An acidic protein surface poses a particular problem of recognition. Its carboxylates and exposed backbone groups are well served by water, and a binder that covers them has to supply polar partners at the right distance and angle. The surface in this case, made up of helix, strand and loop, belonged to the secondary thiamine-phosphate synthase enzyme of Halobacteria, and the binder was an antibody Fv.

Target sequence, possibly a single domain of the enzyme: MSGSFTVETDHGVSVTDVTDLVTERVPDNVEDGICTVHVPHTTAGVTINEAESGLLADVETILSTLVSDDQAYRHDEIDDNATAHLRSMLLGSSVSVPITDGHLDLGTWQSILFFDGDGPRRRTVTVAIVGDS

Starting Fv: VH: QVQLVESGGGLIQPGGSLRLSCAVSGFKVYKRSMTWVRQAPGKGLEWVSVIRVTGQTLYADSVVGRFTISRDNSKNTLYLQMNSLRAEDTAVYYCASSDVSLDTLFAFGYWGQGTLVTVSS VL: DIQMTQSPSTLSASVGDRVTITCRASQSISSKLAWYQQKPGKAPKLLIYDASKLLSGVPSRFSGSGSGTEFTLTISSLQPDDFATYYCQQYYSSEPLTFGQGTKVDIK

Backbone model:
Amino acid sequence: MSGSFTVETDHGVSVTDVTDLVTERVPDNVEDGICTVHVPHTTAGVTINEAESGLLADVETILSTLVSDDQAYRHDEIDDNATAHLRSMLLGSSVSVPITDGHLDLGTWQSILFFDGDGPRRRTVTVAIVGDS
Amino acid sequence: QVQLVESGGGLIQPGGSLRLSCAVSGFKVYKRSMTWVRQAPGKGLEWVSVIRVTGQTLYADSVVGRFTISRDNSKNTLYLQMNSLRAEDTAVYYCASSDVSLDTLFAFGYWGQGTLVTVSS
Amino acid sequence: DIQMTQSPSTLSASVGDRVTITCRASQSISSKLAWYQQKPGKAPKLLIYDASKLLSGVPSRFSGSGSGTEFTLTISSLQPDDFATYYCQQYYSSEPLTFGQGTKVDIK
Repeated sequence: MSGSFTVETDHGVSVTDVTDLVTERVPDNVEDGICTVHVPHTTAGVTINEAESGLLADVETILSTLVSDDQAYRHDEIDDNATAHLRSMLLGSSVSVPITDGHLDLGTWQSILFFDGDGPRRRTVTVAIVGDS
Repeated sequence: QVQLVESGGGLIQPGGSLRLSCAVSGFKVYKRSMTWVRQAPGKGLEWVSVIRVTGQTLYADSVVGRFTISRDNSKNTLYLQMNSLRAEDTAVYYCASSDVSLDTLFAFGYWGQGTLVTVSS
Repeated sequence: DIQMTQSPSTLSASVGDRVTITCRASQSISSKLAWYQQKPGKAPKLLIYDASKLLSGVPSRFSGSGSGTEFTLTISSLQPDDFATYYCQQYYSSEPLTFGQGTKVDIK
């Protein structure tokens, strides 16, 4: 089964904690299973970590260091967003979280973090559930 | 119909303890982050505490070590245990939650009516 | 912590006036800002989220703008129902969430 939600992002790069939005899409009748969060966009991504504001700022900084705006990228010959693609590749486009006793099996400090490298956008996030009731 | 209803407020002496409750209707208390916000008489809004869906709890510096947020999933109820109360804790206490139908986090679309806590000798 | 500073603290206005309230953040919060209206004895009511998006059912005379560190709430033609206190709130950081100190809009 799948659901989705939309994240509307501002200009540039952003990280959004979407944990509550994902949790809402887990059906009440699913006791055990797997929740997959998929970002069907080449300039956005998803990962799981702590949603502490300093750490989220550090994510933006380290992605800018690893994928520098000062480089010439071949993809920019057809678009001007190569850094968004490359930064999104580093994070990945899907995460999977077990469902146990009807709850997402996230650690206490874990959040599902949505990355947009090329805002502003309306970004769809897919939530796919496979499980038993 | 989402509804949040606080209870448990009252008059208490400094150093006392009180437990606030927030009865939740319209969604499962464990499926959204749940927040307490307070407002001292004639003053502005102050965030107090949140319990995230993961069970992580966070507290304002003014209450850490004295207040405990919790939830009882079987009763669909949010709690705030307040210990070592001080005069500056006098406030109306609101429970609040985001409106996830707006695909927006931590903007509080739902609020209870509030419950008054008065800490006075 | 991200400090939110509102100005003015109080303003007096007449029905029909254009009212502007400013909220400044101590660091960039992107567009992660909400505006609330609160009347005496009532809980706050969310008006605007993501700086500029009006909730369904909120009158169109309310509008929000801004990003980064400076935000405004505008009431284009003040109505009797609009005399209240208004709060901004950032949700760029949830550790902690912070509110502005409020702006009271009084009848002149």

Every structure here was computed, and every judgment of binding was drawn from those models without any measurement. Heavy- and light-chain residues carry the prefixes H: and L: and are numbered sequentially along each chain, while target residues have no prefix. Each mutant was built from and compared with the template, meaning the best design up to that point.

In the starting model, CDR-H1 lay against the target helix containing Asp20, Thr23 and Glu24. CDR-H2 reached the loop around Thr108, CDR-H3 touched Phe5, Asp17, Asp20 and Arg25, and the light chain met Glu8 and Asp10.

The first mutant carried H:Ser33Asn in CDR-H1, and its predicted affinity decreased sharply. The serine had hydrogen-bonded to Asp20 through both its backbone and its hydroxyl. With asparagine, the complex could not be modelled with confidence, so there were no new contacts to interpret. An amide can also donate hydrogen bonds, which suggested that the difficulty lay in its greater size or different geometry.

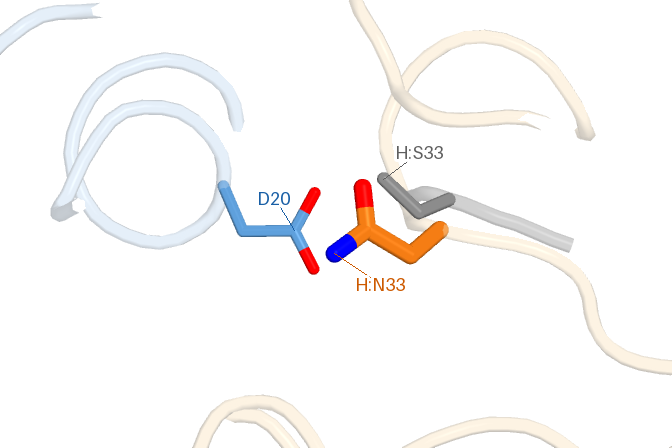
H:Ser33Asn is shown beside target Asp20, with the old side chain in gray, the new one in orange and the target in blue. Only one of the repeated predictions is pictured each time, with dashes for its possible hydrogen bonds; the text counts only contacts that most of the models share.

Pairing H:Leu105Asn in CDR-H3 with L:Pro96Ser in CDR-L3 increased predicted affinity. The leucine had rested against Asp17 and Asp20, whereas asparagine kept the Asp20 contact and hydrogen-bonded to the backbone of Asp17. Neither residue at L:96 touched the target consistently, although L:Ile2 now met Ser53 and L:Lys32 bonded to Thr16. An amide seemed a natural partner for this polar patch, but the mutant alone could not divide the credit. Both replacements entered the template.

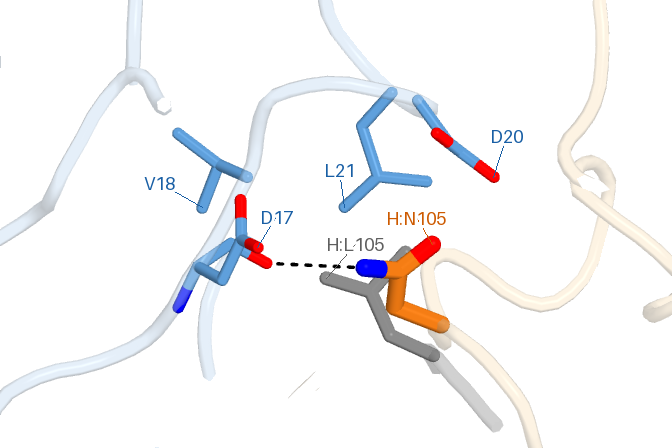
H:Leu105Asn is shown with target Asp17, Val18, Asp20 and Leu21.

With H:Lys28Asn in CDR-H1 and H:Asn105Lys together, predicted affinity fell steeply. H:Lys28 had only grazed Asp28, while H:Asn105 had supplied the bond to the Asp17 backbone. No reliable binding arrangement emerged, and neither replacement could be blamed separately. Placing a positive charge among aspartates had evidently been no guarantee of a fit.

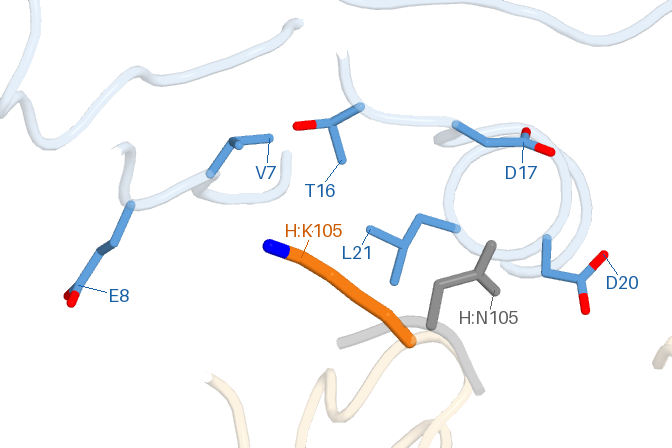
H:Asn105Lys is shown with nearby target residues including Glu8, Asp17, Asp20 and Leu21.

L:Lys32Tyr, in CDR-L1, lowered predicted affinity. Tyrosine lay against Thr16 and hydrogen-bonded to it just as lysine had, but H:Asn105 lost its contact with Asp20. The local contacts offered little explanation. Removing a positive charge near an acidic target, or fitting in a rigid ring, may have carried the cost.

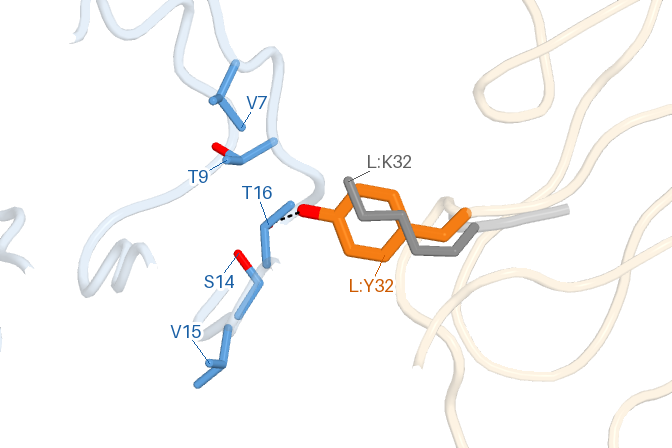
L:Lys32Tyr is shown with target Thr16 and the neighbouring Val7, Thr9 and Val15.

Predicted affinity also decreased with H:Val53Ser in CDR-H2. Valine had packed against Asp20 and Thr23 on the helix. Serine formed hydrogen bonds to both but remained packed only against Thr23. The new bonds probably did little more than replace bonds to water, while the close fit of the branched nonpolar side chain was lost.

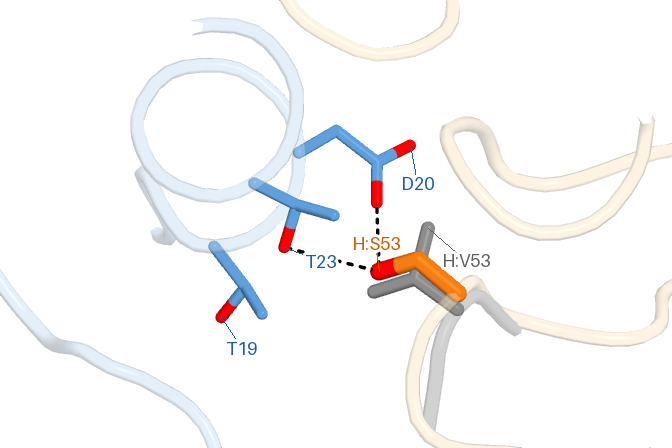
H:Val53Ser is shown with target Thr19, Asp20 and Thr23.

The mutant H:Ser33Asp showed a large decrease in predicted affinity. The backbone bond to Asp20 survived, but the hydroxyl's bond gave way to a close approach between two carboxylates. Contacts of H:Val53 with Thr23, H:Asn105 with Asp20 and L:Lys32 with Thr16 were lost as well. Repulsion was a likely contributor, yet neutral asparagine had also fared badly, so the position appeared to need a small hydrogen-bond donor.

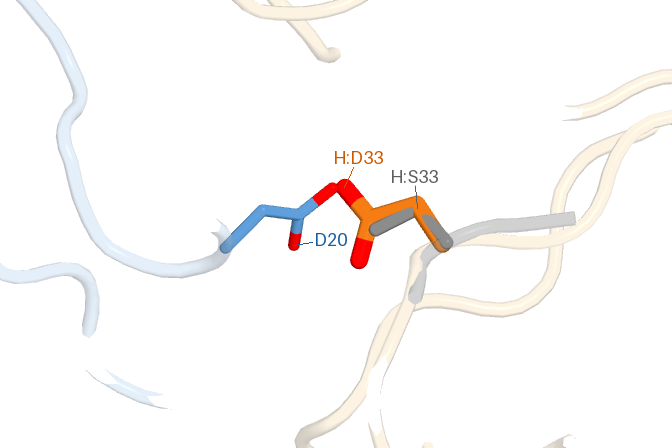
H:Ser33Asp is shown beside target Asp20.

Combining H:Asp103Gly in CDR-H3 with L:Tyr91Met in CDR-L3 left predicted affinity essentially unchanged. The aspartate had touched Phe5, bonded to the Thr6 backbone and formed a salt bridge with Arg25, whereas glycine merely brushed Thr6 and Leu21. Position L:91 made no lasting contact in either form. Elsewhere, H:Arg52 traded its salt bridge with Asp17 for the Thr108 backbone, and L:Glu95 reached the Ser53 backbone while approaching the like charge of Glu52. The hydrogen bonds from H:Asn105 to Asp17 and from L:Lys32 to Thr16 disappeared. Gains and losses may have cancelled, and the template was retained.

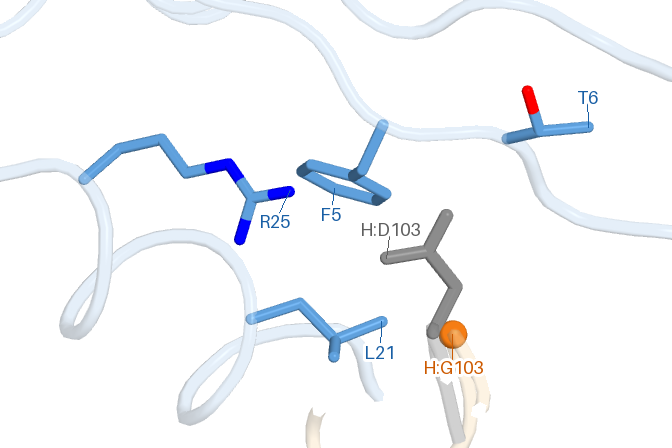
H:Asp103Gly is shown with target Phe5, Thr6, Leu21 and Arg25.

H:Thr104Ser, also in CDR-H3, made no appreciable difference to predicted affinity. Both side chains only skimmed Leu21, so the threonine methyl apparently had little to do. The salt bridge between H:Arg52 and Asp17 was again absent, at no evident cost. This replacement was not carried forward.

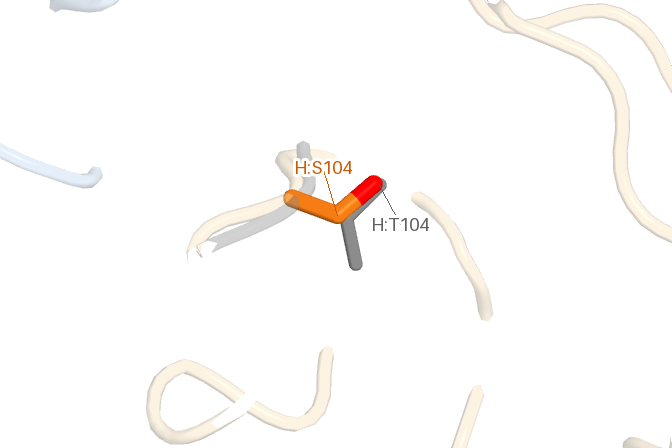
H:Thr104Ser is shown alone, with no target residue near enough to be drawn.

A decrease in predicted affinity followed H:Thr54Lys in CDR-H2. Threonine had packed against Leu106 and bonded to the Thr108 backbone. Lysine kept that bond and added others to the Gln110 backbone and Ser111, but gave up Leu106. H:Tyr30 also left His103, although H:Lys31 gained a bond to the Thr23 backbone and L:Ser94 touched Asp17. As at H:53, compact packing seemed to be worth more than extra polar contacts.

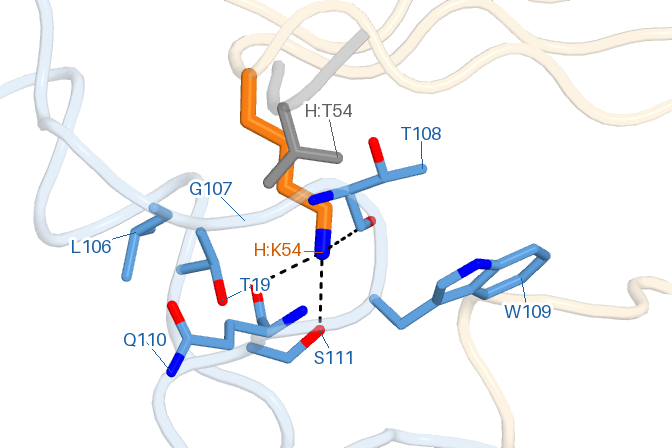
H:Thr54Lys is shown with the target segment from Leu106 to Ser111, including Thr108 and Gln110.

Restoring the original residue through H:Asn105Leu decreased predicted affinity. Leucine fitted against Val18, Asp20 and Leu21 but could not bond to the Asp17 backbone. Because L:Ser96 remained in place, this mutant isolated an advantage of asparagine over leucine, most plausibly its ability to satisfy backbone polar groups.

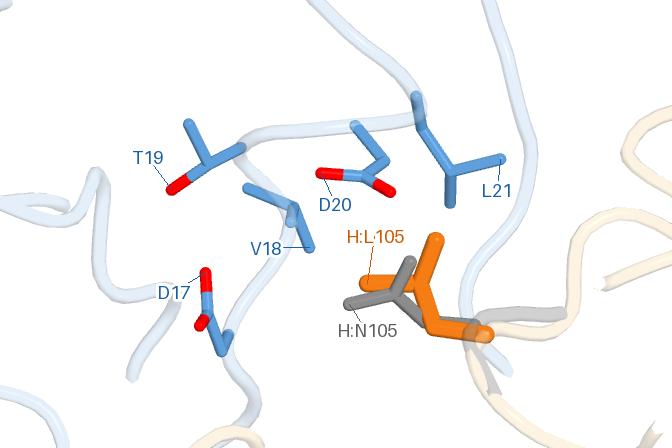
H:Asn105Leu is shown with target Asp17, Val18, Asp20 and Leu21.

Lengthening the amide through H:Asn105Gln increased predicted affinity. Where asparagine had bonded to the backbone of Asp17 alone, glutamine reached that of Asp17, Thr19, Asp20 and Leu21, and it packed against Val18 and Asp20. The first turn of a helix leaves backbone NH groups without partners, and the extra methylene probably brought the amide within their reach. H:Arg52 again exchanged Asp17 for the Thr108 backbone, L:Tyr92 met Ser53, and L:Lys32 lost its bond to Thr16. This mutant became the template.

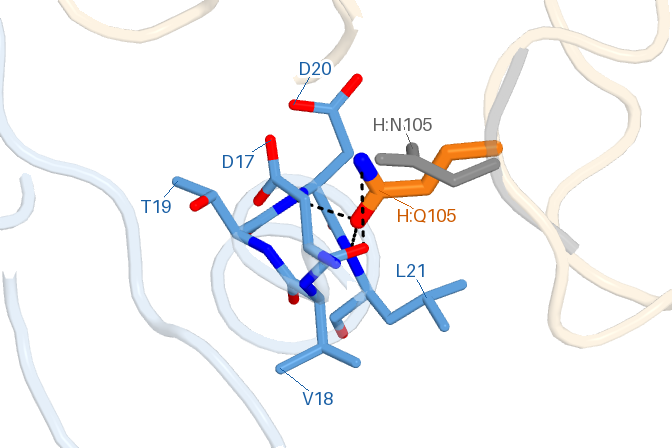
H:Asn105Gln is shown with target residues Asp17 through Leu21.

For L:Tyr92Phe in CDR-L3, predicted affinity stayed about level. The ring still lay against Ser53 and now touched Leu56 too. Neither the lost hydroxyl nor the added contact seemed to matter much, and tyrosine was kept.

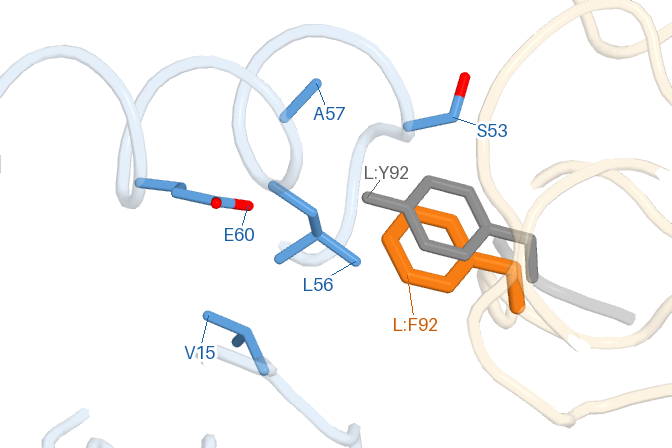
L:Tyr92Phe is shown with nearby target residues including Ser53, Leu56 and Ala57.

Removing the ring altogether with L:Tyr92Ser likewise left predicted affinity much as it was. Serine made no persistent contact, neighbouring L:Ser93 lost its hold on Ala51 and Ser53, and H:Arg52 let go of the Thr108 backbone. These contacts therefore appeared to be peripheral. The template remained unchanged.

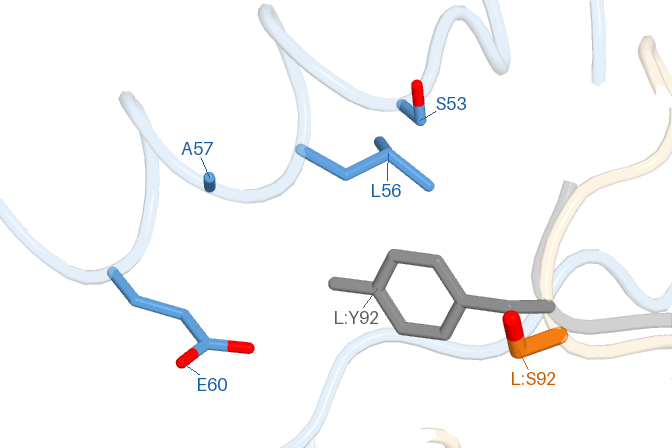
L:Tyr92Ser is shown with target Ser53, Leu56, Ala57 and Glu60.

The adjacent replacement L:Ser93Ala raised predicted affinity. Serine had bonded to the Ala51 backbone and packed against Ser53, while alanine made only slight contact with Ser53. H:Arg52 took over the Ala51 backbone, abandoning Thr108, Gln110 and Ser111, and L:Glu95 bonded to both the backbone and the side chain of Ser53. The benefit was probably indirect, with the loss of a hydroxyl letting other residues find better partners. Alanine was adopted into the template.

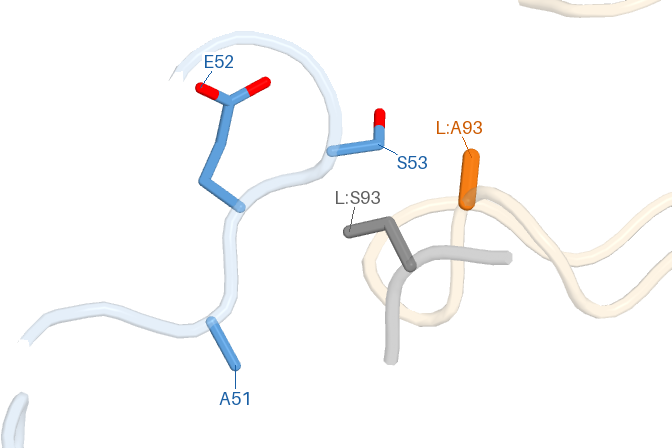
L:Ser93Ala is shown with target Ala51, Glu52 and Ser53.

With L:Glu95Tyr, further along CDR-L3, predicted affinity decreased. The glutamate had bonded to Ser53 despite lying close to the like-charged Glu52. Tyrosine removed that charge conflict, lay along Glu50, Ala51 and Glu52, and bonded to the Ala51 backbone, but it lost Ser53. H:Arg52 moved from Ala51 back to Gln110 and Ser111, L:Ser94 bonded to Asp17, and L:Ser31 lost its backbone bond to Asp10. The polar network around glutamate had apparently outweighed its repulsion.

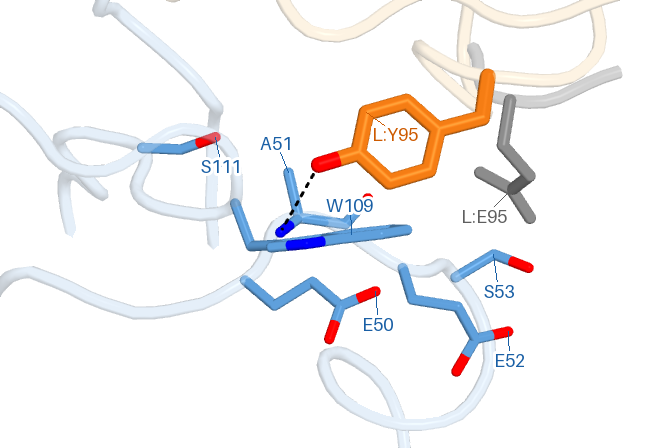
L:Glu95Tyr is shown with nearby target residues including Glu50, Ala51, Glu52 and Ser53.

The best design was thus the template that emerged from L:Ser93Ala. It differed from the start by H:Leu105Gln, L:Ser93Ala and L:Pro96Ser, the last of which was never tested alone. Its interface was modelled with confidence, and its predicted affinity was far higher than that of the starting Fv.

Final Fv: VH: QVQLVESGGGLIQPGGSLRLSCAVSGFKVYKRSMTWVRQAPGKGLEWVSVIRVTGQTLYADSVVGRFTISRDNSKNTLYLQMNSLRAEDTAVYYCASSDVSLDTQFAFGYWGQGTLVTVSS VL: DIQMTQSPSTLSASVGDRVTITCRASQSISSKLAWYQQKPGKAPKLLIYDASKLLSGVPSRFSGSGSGTEFTLTISSLQPDDFATYYCQQYYASESLTFGQGTKVDIK

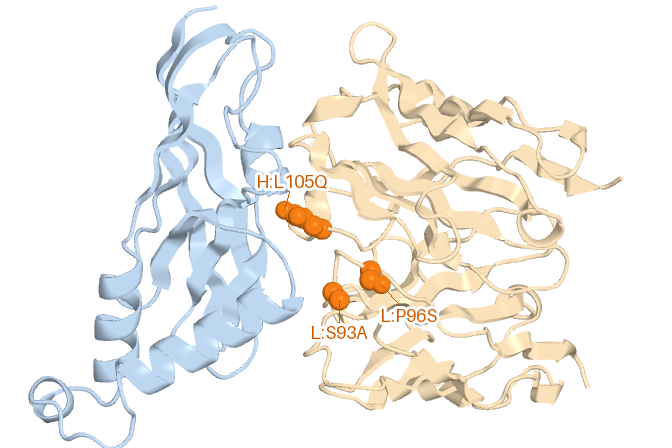
The final complex is shown with the target in pale blue, the binder in pale orange and the side chains that differ from the start as orange spheres.

Taken together, the predictions favored a binder built around the start of the target's Asp20 helix. They called for a small hydroxyl at H:33 to meet Asp20, and for an amide at H:105 long enough to reach the backbone of Thr19 through Leu21. Alongside these, they preferred compact, branched side chains, with valine at H:53 by the helix and threonine at H:54 against Leu106 and Thr108. In the light chain they favored lysine over tyrosine at L:32, alanine at L:93 and glutamate at L:95 facing Ser53, an arrangement in which H:Arg52 met the Ala51 backbone. Salt bridges from H:Lys31 to Asp28, H:Arg32 to Glu24 and L:Lys53 to Glu8 were present in both the starting and final models, though those residues were never varied.

Positions H:104 and L:92 tolerated the replacements tried, as did H:103 and L:91 when changed together. The predictions argued against a larger or acidic side chain at H:33, a purely nonpolar one at H:105 and an aromatic ring at L:95. They also disfavored giving up snug packing in CDR-H2 for additional hydrogen bonds, and gave no support to adding lysine simply because the target was acidic.